The target is a DUF4911 domain-containing protein from Janthinobacterium.

Target sequence: MEPLSRLPARQHQVSHHSHARHHQSRLPTFLMHITVDKACLAELRQLVVKTCGSMLSFMRVEAIEHAERMKVWLCVTEPALRLTMDAVMRLLPAAEFGRISERKGA

Starting nanobody, numbered sequentially along the chain: EVQLVESGGGLVQPGGSLTLSCAASGSVSSIDNMAWYRQAPGKKRELVAGIFILGLAVYMDSVKGRFTISRDNAKNSVYLQMNSLRAEDTAVYYCAASTRRHPDWKYWGQGTLVTVSS

In silico complex, binder last:
């Protein structure tokens, strides 16, 4: 059985107004993480939800350094990268950004 | 392992310019992101500028328009062009790197002092 992730080659159709959204594979997503002190986690969560909205696929939290620090993993579309980093640097300047990578095989 | 060596710090008058350099050596092909942090006396270390995948560069608000981060992958180096320097830019500046195996800022240089004073 061939993978169904491949679009059928139905024909060469030019859709200049692509309101027909394909949620799972149309926009590349990126994994980024932000580390904050425990006390800042609630503010970071609210900031991410407000800033990213529908651009956020998921958010996961991992406690590190005896739960004194929280590593927050975000999966977001590309526009949310800049918006989130700008908001975090403005409102949570002690936060540390980690690696950003393109998420494969979503 | 990755080693980072900063250079270019010094004494400069307000309104002046400096270029900081950070040369990486060792397992340099593993470096994903690089950044400049600074720490002034009595303050917490803060991210000044970072350069990430896709050429994404970010800056703290107080340096936007004055500082430019750039990366030369052929030389495994990151640079911070600092223009229109102000007294509040006085700090020790640190180069930092993250890798695929160590995605937190695990690797740090020793720091280079920038003093902005008349």
């Amino acid at each position: 059985m061939e993978p169904l992730s491949r679009l059928p080659a139905r024909q060469h159709q030019v859709s200049h107004h692509s309101h027909a959204r394909h949620h799972q594979s149309r926009l590349p997503t990126f994994l980024m993480h932000i580390t904050v002190d425990k006390a800042c986690l609630a503010e970071l969560r609210q900031l991410v939800v407000k800033t990213c909205g529908s651009m956020l696929s998921f958010m996961r939290v991992e406690a590190i350094e005896h739960a004194e620090r929280m590593k927050v993993w975000l999966c977001v579309t590309e526009p949310a990268l800049r918006l989130t980093m700008d908001a975090v640097m403005r409102l949570l300047p002690a936060a540390e950004f980690g690696r950003i990578s393109e998420r494969k095989g979503a | 392992e990755v080693q980072l060596v900063e250079s270019g710090g010094g004494l400069v008058q307000p309104g002046g310019s400096l270029t900081l350099s950070c040369a990486a050596s060792g397992s340099v092909s593993s470096i994903d992101n690089m950044a400049w942090y600074r720490q002034a006396p009595g303050k917490k270390r803060e991210l000044v500028a970072g350069i990430f995948i896709l050429g994404l560069a970010v800056y703290m608000d107080s340096v936007k328009g004055r500082f430019t981060i750039s990366r030369d992958n052929a030389k495994n180096s990151v640079y911070l062009q600092m223009n229109s320097l102000r007294a509040e830019d006085t700090a020790v500046y640190y180069c930092a790197a993250s890798t695929r195996r160590h995605p937190d800022w695990k690797y740090w240089g020793q720091g280079t002092l920038v003093t902005v004073s008349s």

Every structure and outcome described here is a computed prediction, and none has been measured in an experiment.

## Trial 1: Asp104Trp

The first edit replaces Asp104, in the binder's CDR3 loop, with a bulky tryptophan. The starting design has no reliable pose, so the aspartate has no known partners. The variant ranks lower, and the start remains the incumbent. Its pose is also uncertain, leaving no contacts to explain the result.

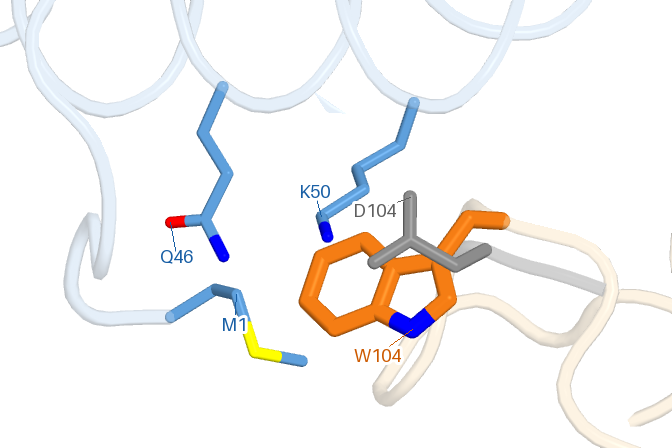
Asp104Trp near target Met1, Gln46 and Lys50, with the old binder laid onto the new pose, the old side chain gray, the new one orange and target residues blue. Only one of the repeated predictions is pictured each time, with dashes for its possible hydrogen bonds; the text follows the consensus of the predictions, so the two can differ.

## Trial 2: Asn33Asp and Asp104Tyr

Asn33Asp adds a negative charge to CDR1, while Asp104Tyr removes one from CDR3. Neither original residue has dependable contacts. The calculation disfavors the pair, and with the binder still unplaced, the cause is unclear.

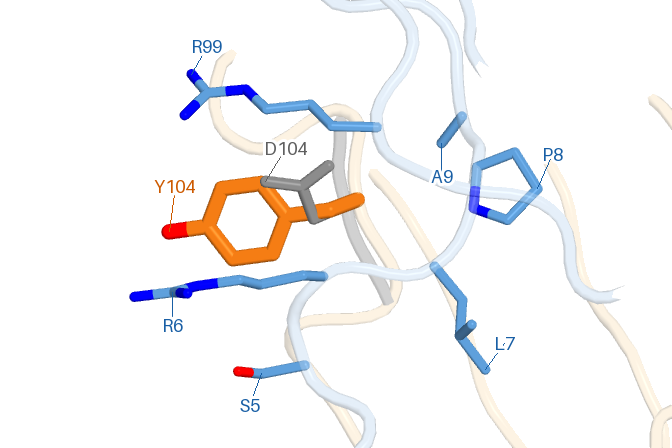
Asp104Tyr near target Ser5 to Ala9 and Arg99, with the old binder laid onto the new pose.

## Trial 3: Pro103Asp

Pro103Asp exchanges a rigid CDR3 proline, with no assignable contacts, for aspartate. This design ranks higher and becomes the incumbent.

A credible pose now appears. Binder Asp103 rests against target His33, makes a backbone hydrogen bond to it, and pairs backbone to backbone with target Arg99. Proline restricts the main chain and lacks an amide hydrogen, so removing it may let the loop settle beside the target.

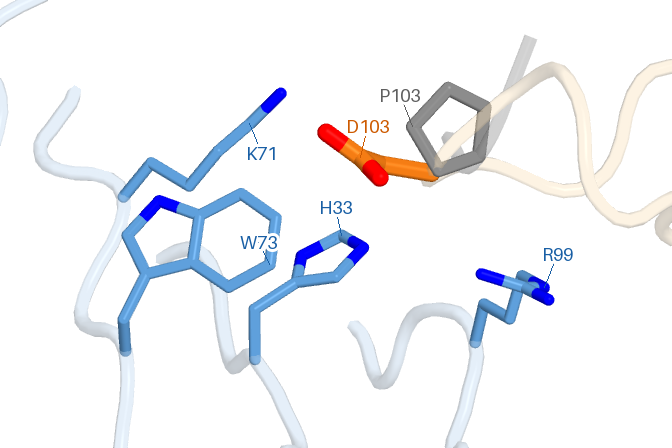
Pro103Asp with target His33, Lys71, Trp73 and Arg99.

## Trial 4: Trp105Tyr

Binder Trp105 hydrogen-bonds to the backbone of target Phe97, and Trp105Tyr substitutes a smaller aromatic group. The variant underperforms in silico and has no dependable pose. Tyrosine can also donate a hydrogen bond, but probably not from the spot where tryptophan holds its ring nitrogen.

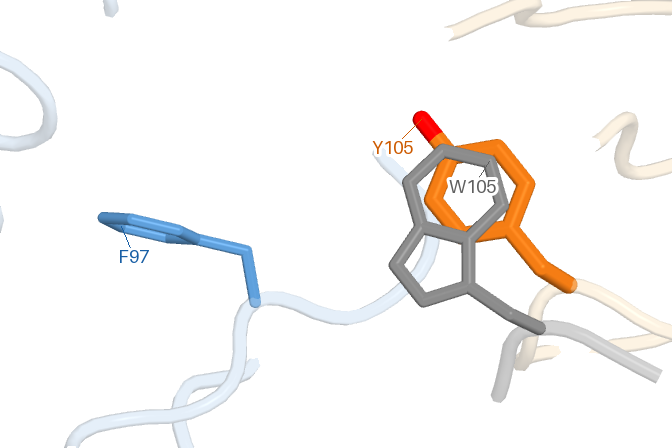
Trp105Tyr with target Phe97.

## Trial 5: Ile53Thr and Asp104Glu

Ile53Thr makes a CDR2 residue lying against target Phe30, Ile100 and Ser101 smaller and more polar. Asp104Glu lengthens the acid that forms a salt bridge with target Lys71. Together they rank lower, and the binder can no longer be placed reliably. Reduced hydrophobic contact, a displaced charge or both could be responsible.

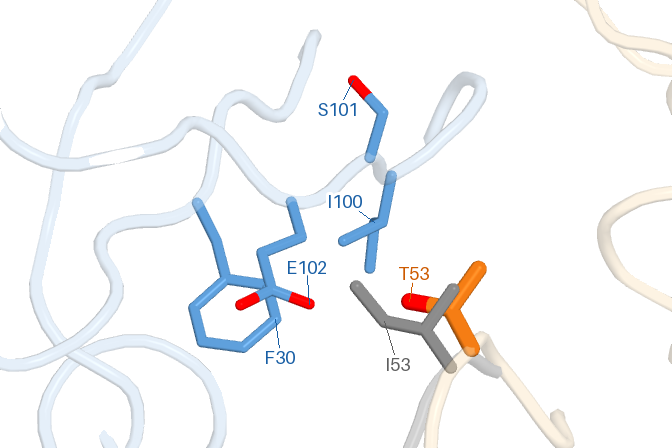
Ile53Thr with target Phe30, Ile100, Ser101 and Glu102.

## Trial 6: Asn33Gln

Binder Asn33 hydrogen-bonds to the backbone of target Ile100, and Asn33Gln extends its side chain by one carbon. The modelled interface improves, so the edit is kept.

Gln33 preserves the bond and also presses against target Arg99 and Ile100, suggesting that the extra reach helps. Salt bridges appear elsewhere too, from binder Lys44 and Arg45 to target Asp37 and Glu96 respectively.

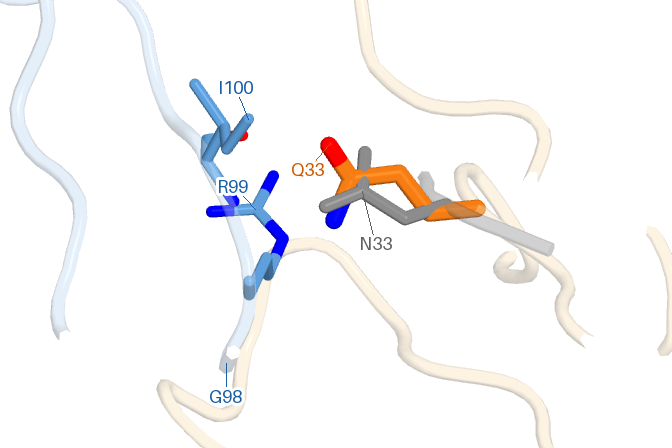
Asn33Gln with target Gly98, Arg99 and Ile100.

## Trial 7: Ile53Phe

In the incumbent, binder Ile53 touches target Phe30, Ile100, Ser101 and Glu102. Ile53Phe puts an aromatic ring there, and the result is predicted to bind more weakly. The ring misses target Ser101, and the binder's neighboring Leu54 loses contact with target Glu78. Shape seems to matter here as well as hydrophobicity.

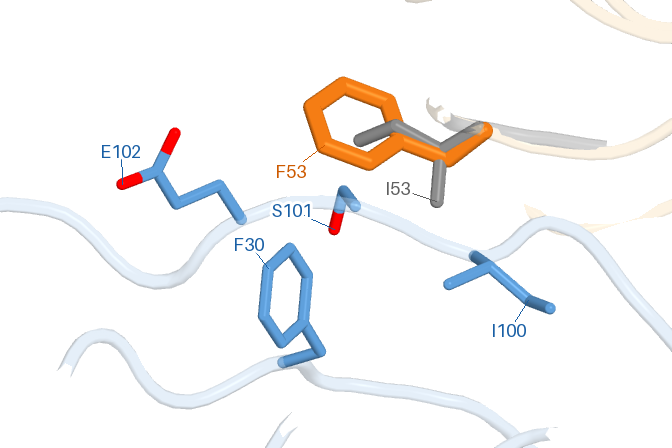
Ile53Phe with target Phe30, Ile100, Ser101 and Glu102.

## Trial 8: Asp32Tyr and Leu56Asp

Asp32Tyr replaces a CDR1 acid that lies against target Arg99 and forms a salt bridge with it. Leu56Asp puts a charge where CDR2 meets Leu81 and Arg82 on a target helix. The design ranks far lower, with no trustworthy pose. Either edit could be costly, since one removes a charge pair and the other may bury a carboxylate beside a leucine.

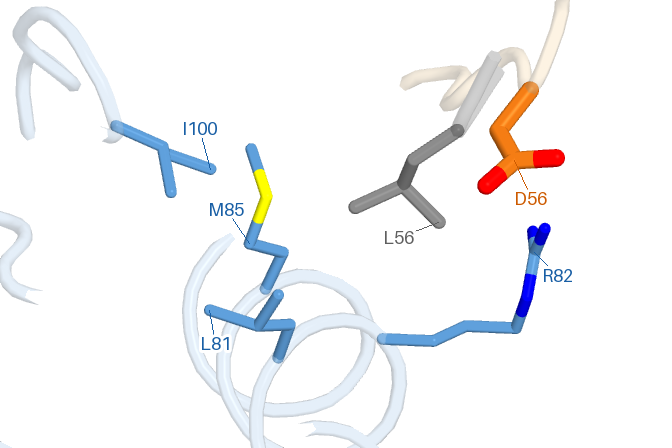
Leu56Asp, laid onto the earlier design's pose, with target Leu81, Arg82, Met85 and Ile100.

## Trial 9: Ile53Tyr

Ile53Tyr brings a ring with a hydroxyl to the isoleucine's site against target Phe30 and Ile100 to Glu102. It is disfavored by the calculation.

Tyr53 gains a hydrogen bond to target Glu102 but loses Ser101, while binder Leu54 parts from target Phe30 and Glu78. As with phenylalanine, the ring appears to disturb nearby packing, and the new bond does not seem to compensate.

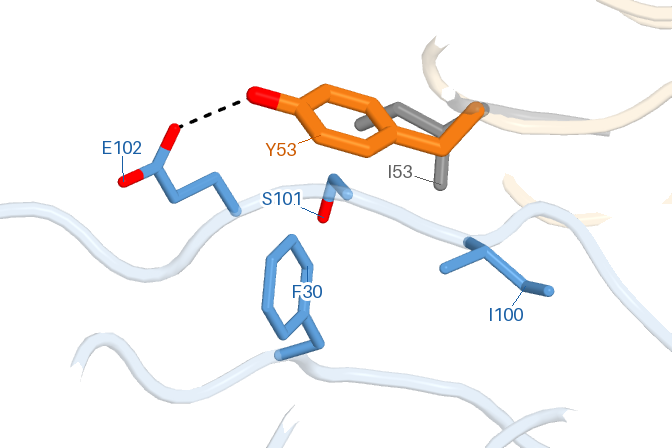
Ile53Tyr with target Phe30, Ile100, Ser101 and Glu102.

## Trial 10: Ser98Thr and Thr99Asp

Ser98Thr and Thr99Asp alter CDR3 neighbors that both meet target Arg99, the serine through packing and the threonine through a backbone hydrogen bond. The pair outperforms the incumbent in silico, and both edits carry forward.

Binder Thr98 still leans on the arginine, whereas Asp99 only grazes it. Several contacts disappear, including the salt bridge from binder Arg45 to target Glu96. An added negative charge near the arginine might help, but the contacts do not explain the gain.

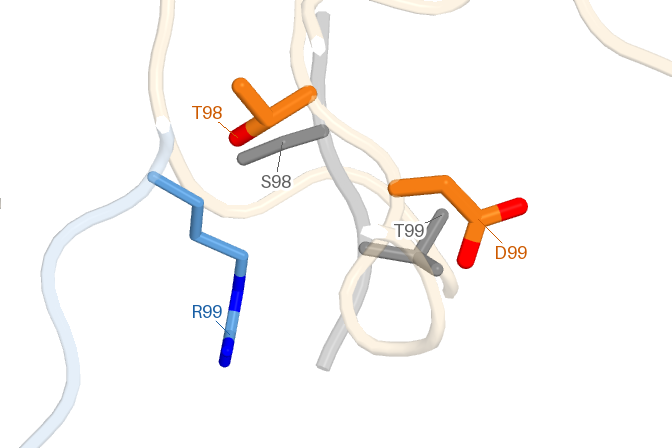
Ser98Thr and Thr99Asp with target Arg99.

## Trial 11: Ile53Arg and Asp99Glu

Ile53Arg places a long, charged side chain in the site by target Phe30 and Ile100 to Glu102. Asp99Glu lengthens the acid that brushes target Arg99. The modelled interface deteriorates sharply, leaving no clear pose. Arginine in a partly hydrophobic site is a plausible cause, though the two effects cannot be separated.

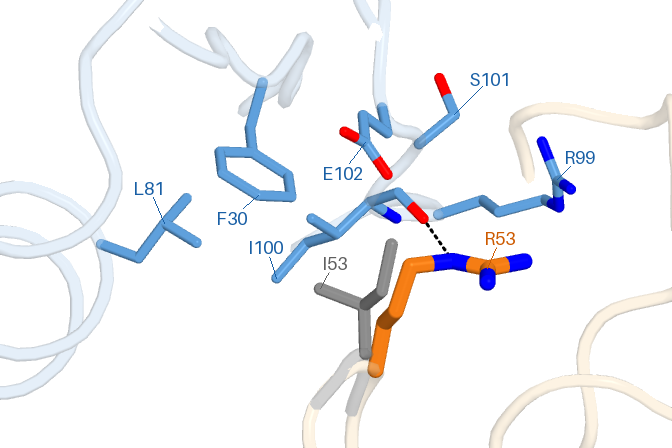
Ile53Arg with target Phe30, Leu81 and Arg99 to Glu102.

## Trial 12: Tyr59Ala and Thr98Val

Tyr59Ala removes a CDR2 ring that only skims target Met89. Thr98Val trades a hydroxyl for a methyl against target Arg99. The ranking is essentially unchanged, and the incumbent stays.

Both new residues keep the old contacts. Around target Arg99, binder Asp99 gains a backbone hydrogen bond and binder Arg100 gains packing, while binder Asp32 loses its packing. Neither the ring nor the hydroxyl appears essential.

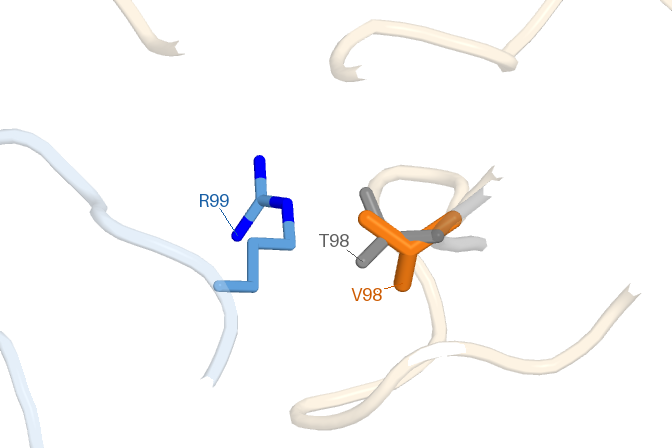
Thr98Val with target Arg99.

## Trial 13: Gln33Tyr and Leu56Asp

Gln33Tyr replaces the residue that touches target Arg99 and bonds to the backbone of target Ile100. It comes with Leu56Asp, at the contact with target Leu81 and Arg82. This variant is predicted to bind much more weakly and cannot be positioned with confidence. Both trials containing Leu56Asp fall steeply, which casts suspicion on that edit without isolating it.

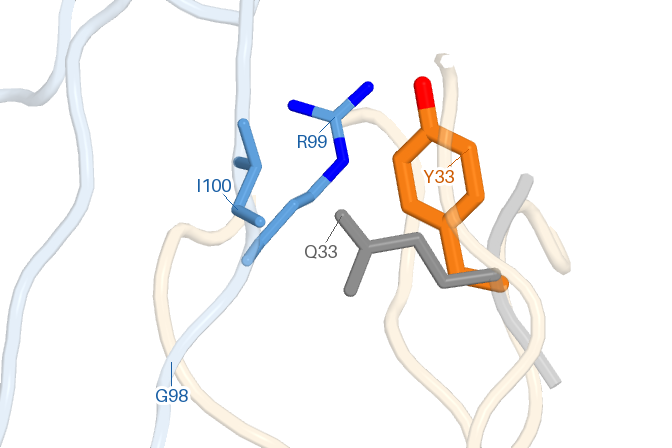
Gln33Tyr with target Gly98, Arg99 and Ile100.

## Trial 14: Asp103Pro

Asp103Pro restores the starting proline. At this stage the aspartate touches target His33 and Trp73 and makes backbone hydrogen bonds with target His33 and Arg99. The reversion ranks lower.

Proline retains only the backbone pairing with target Arg99. Aspartate's advantage therefore probably lies in how it lets the loop meet target His33 and Trp73.

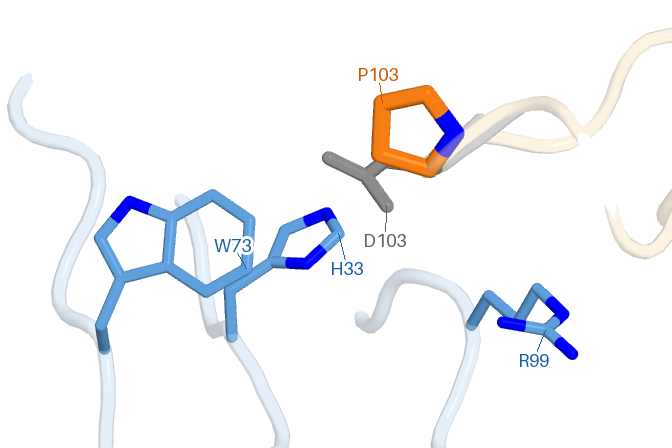
Asp103Pro with target His33, Trp73 and Arg99.

## Trial 15: Ile53Leu and Ala57Ile

Ile53Leu moves the branch point of the side chain touching target Phe30 and Ile100 to Glu102. Ala57Ile enlarges a CDR2 residue that makes a backbone hydrogen bond to target Arg82. The combination underperforms in silico. Binder Ile57 keeps that bond, but Leu53 loses target Glu102. This fits a preference for isoleucine's shape, although the bulk at 57 may also contribute.

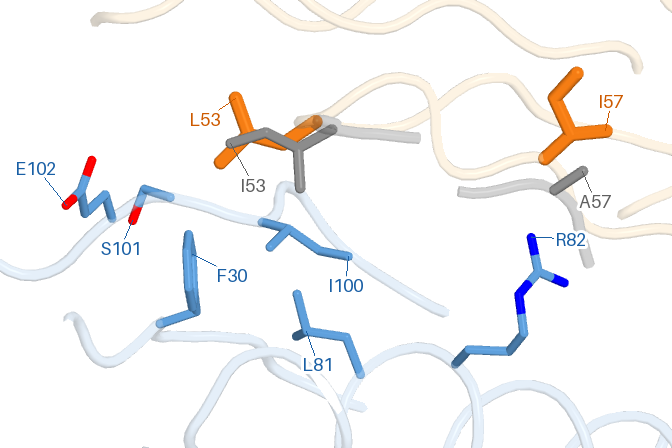
Ile53Leu and Ala57Ile with target Phe30, Leu81, Arg82 and Ile100 to Glu102.

## Trial 16: Leu56Glu and Val58Asn

Leu56Glu and Val58Asn turn two CDR2 side chains polar. The leucine sits on target Leu81 and Arg82, and the valine on target Met85 and Met89. The calculation strongly disfavors the pair, and no convincing pose remains. This largely oily helix face likely needs nonpolar partners, even with an arginine nearby.

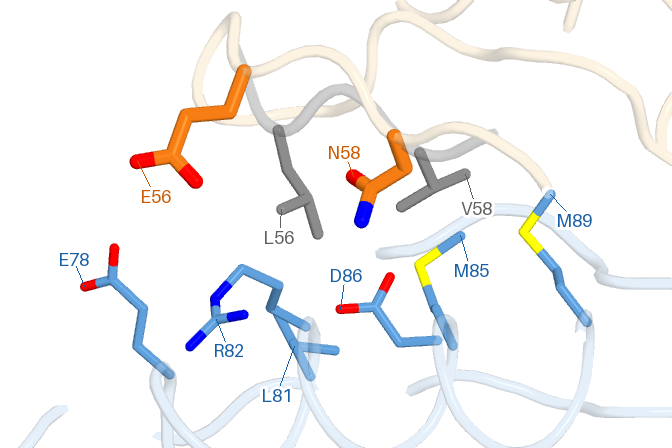
Leu56Glu and Val58Asn with target Glu78, Leu81, Arg82, Met85, Asp86 and Met89.

## Trial 17: Leu54Arg and Arg100Val

Leu54Arg changes a CDR2 residue resting on target Phe30 and Glu78. Arg100Val replaces a CDR3 arginine that hardly reaches target Arg99. The variant is predicted to bind more tightly and becomes the incumbent.

Binder Arg54 keeps the contact with target Phe30 and adds salt bridges to target Glu78 and Glu102, although binder Lys44 loses its bridge to target Asp37. Arginine seems well suited here, with a hydrocarbon stem for the ring and a charged tip for the acids. Binder Val100 remains peripheral but may relieve repulsion from target Arg99, so neither edit can claim the gain alone.

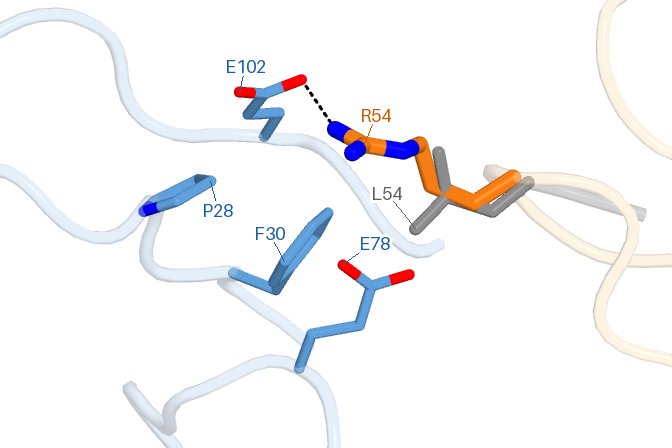
Leu54Arg with target Pro28, Phe30, Glu78 and Glu102.

## The resulting design

The design from trial 17 is the best overall and ranks far higher than the start, with a confidently predicted interface. It carries Asn33Gln, Leu54Arg, Ser98Thr, Thr99Asp, Arg100Val and Pro103Asp.

Final sequence: EVQLVESGGGLVQPGGSLTLSCAASGSVSSIDQMAWYRQAPGKKRELVAGIFIRGLAVYMDSVKGRFTISRDNAKNSVYLQMNSLRAEDTAVYYCAATDVRHDDWKYWGQGTLVTVSS

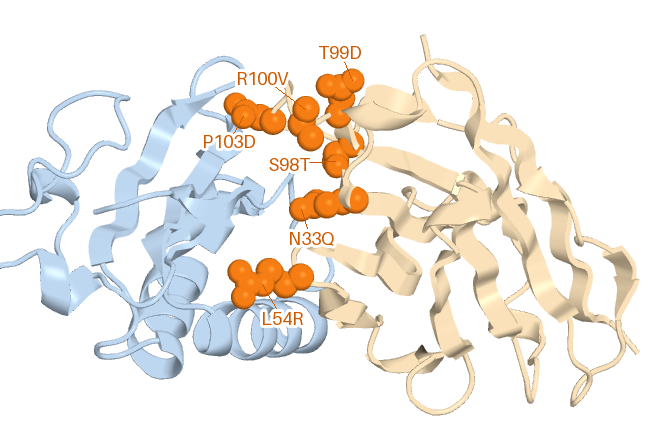
The whole final complex, with the target pale blue, the binder pale orange and side chains that differ from the start as orange spheres.

## What this target wants

The predictions favor a hydrophobic center built around CDR2. Binder Leu56 and Val58 cover the target helix from Leu81 to Met89, while binder Phe52 and framework Leu47 reach its methionines and target Phe97. At binder position 53, against target Phe30 and Ile100, isoleucine is preferred.

Around that center, they favor complementary charges: binder Arg54 with target Glu78 and Glu102, binder Asp32 with target Arg99, binder Asp104 with target Lys71, and the untested binder Lys64 with target Asp86. Binder Gln33, Asp103 and Trp105 hydrogen-bond to the target backbone between Phe97 and Ile100, and each is supported by a single-edit comparison.

The calculations disfavor aromatic rings at binder position 53, proline at 103 and tyrosine at 105. On the less direct evidence of paired edits, they also argue against acids at 56 and polar side chains at 53 or 58.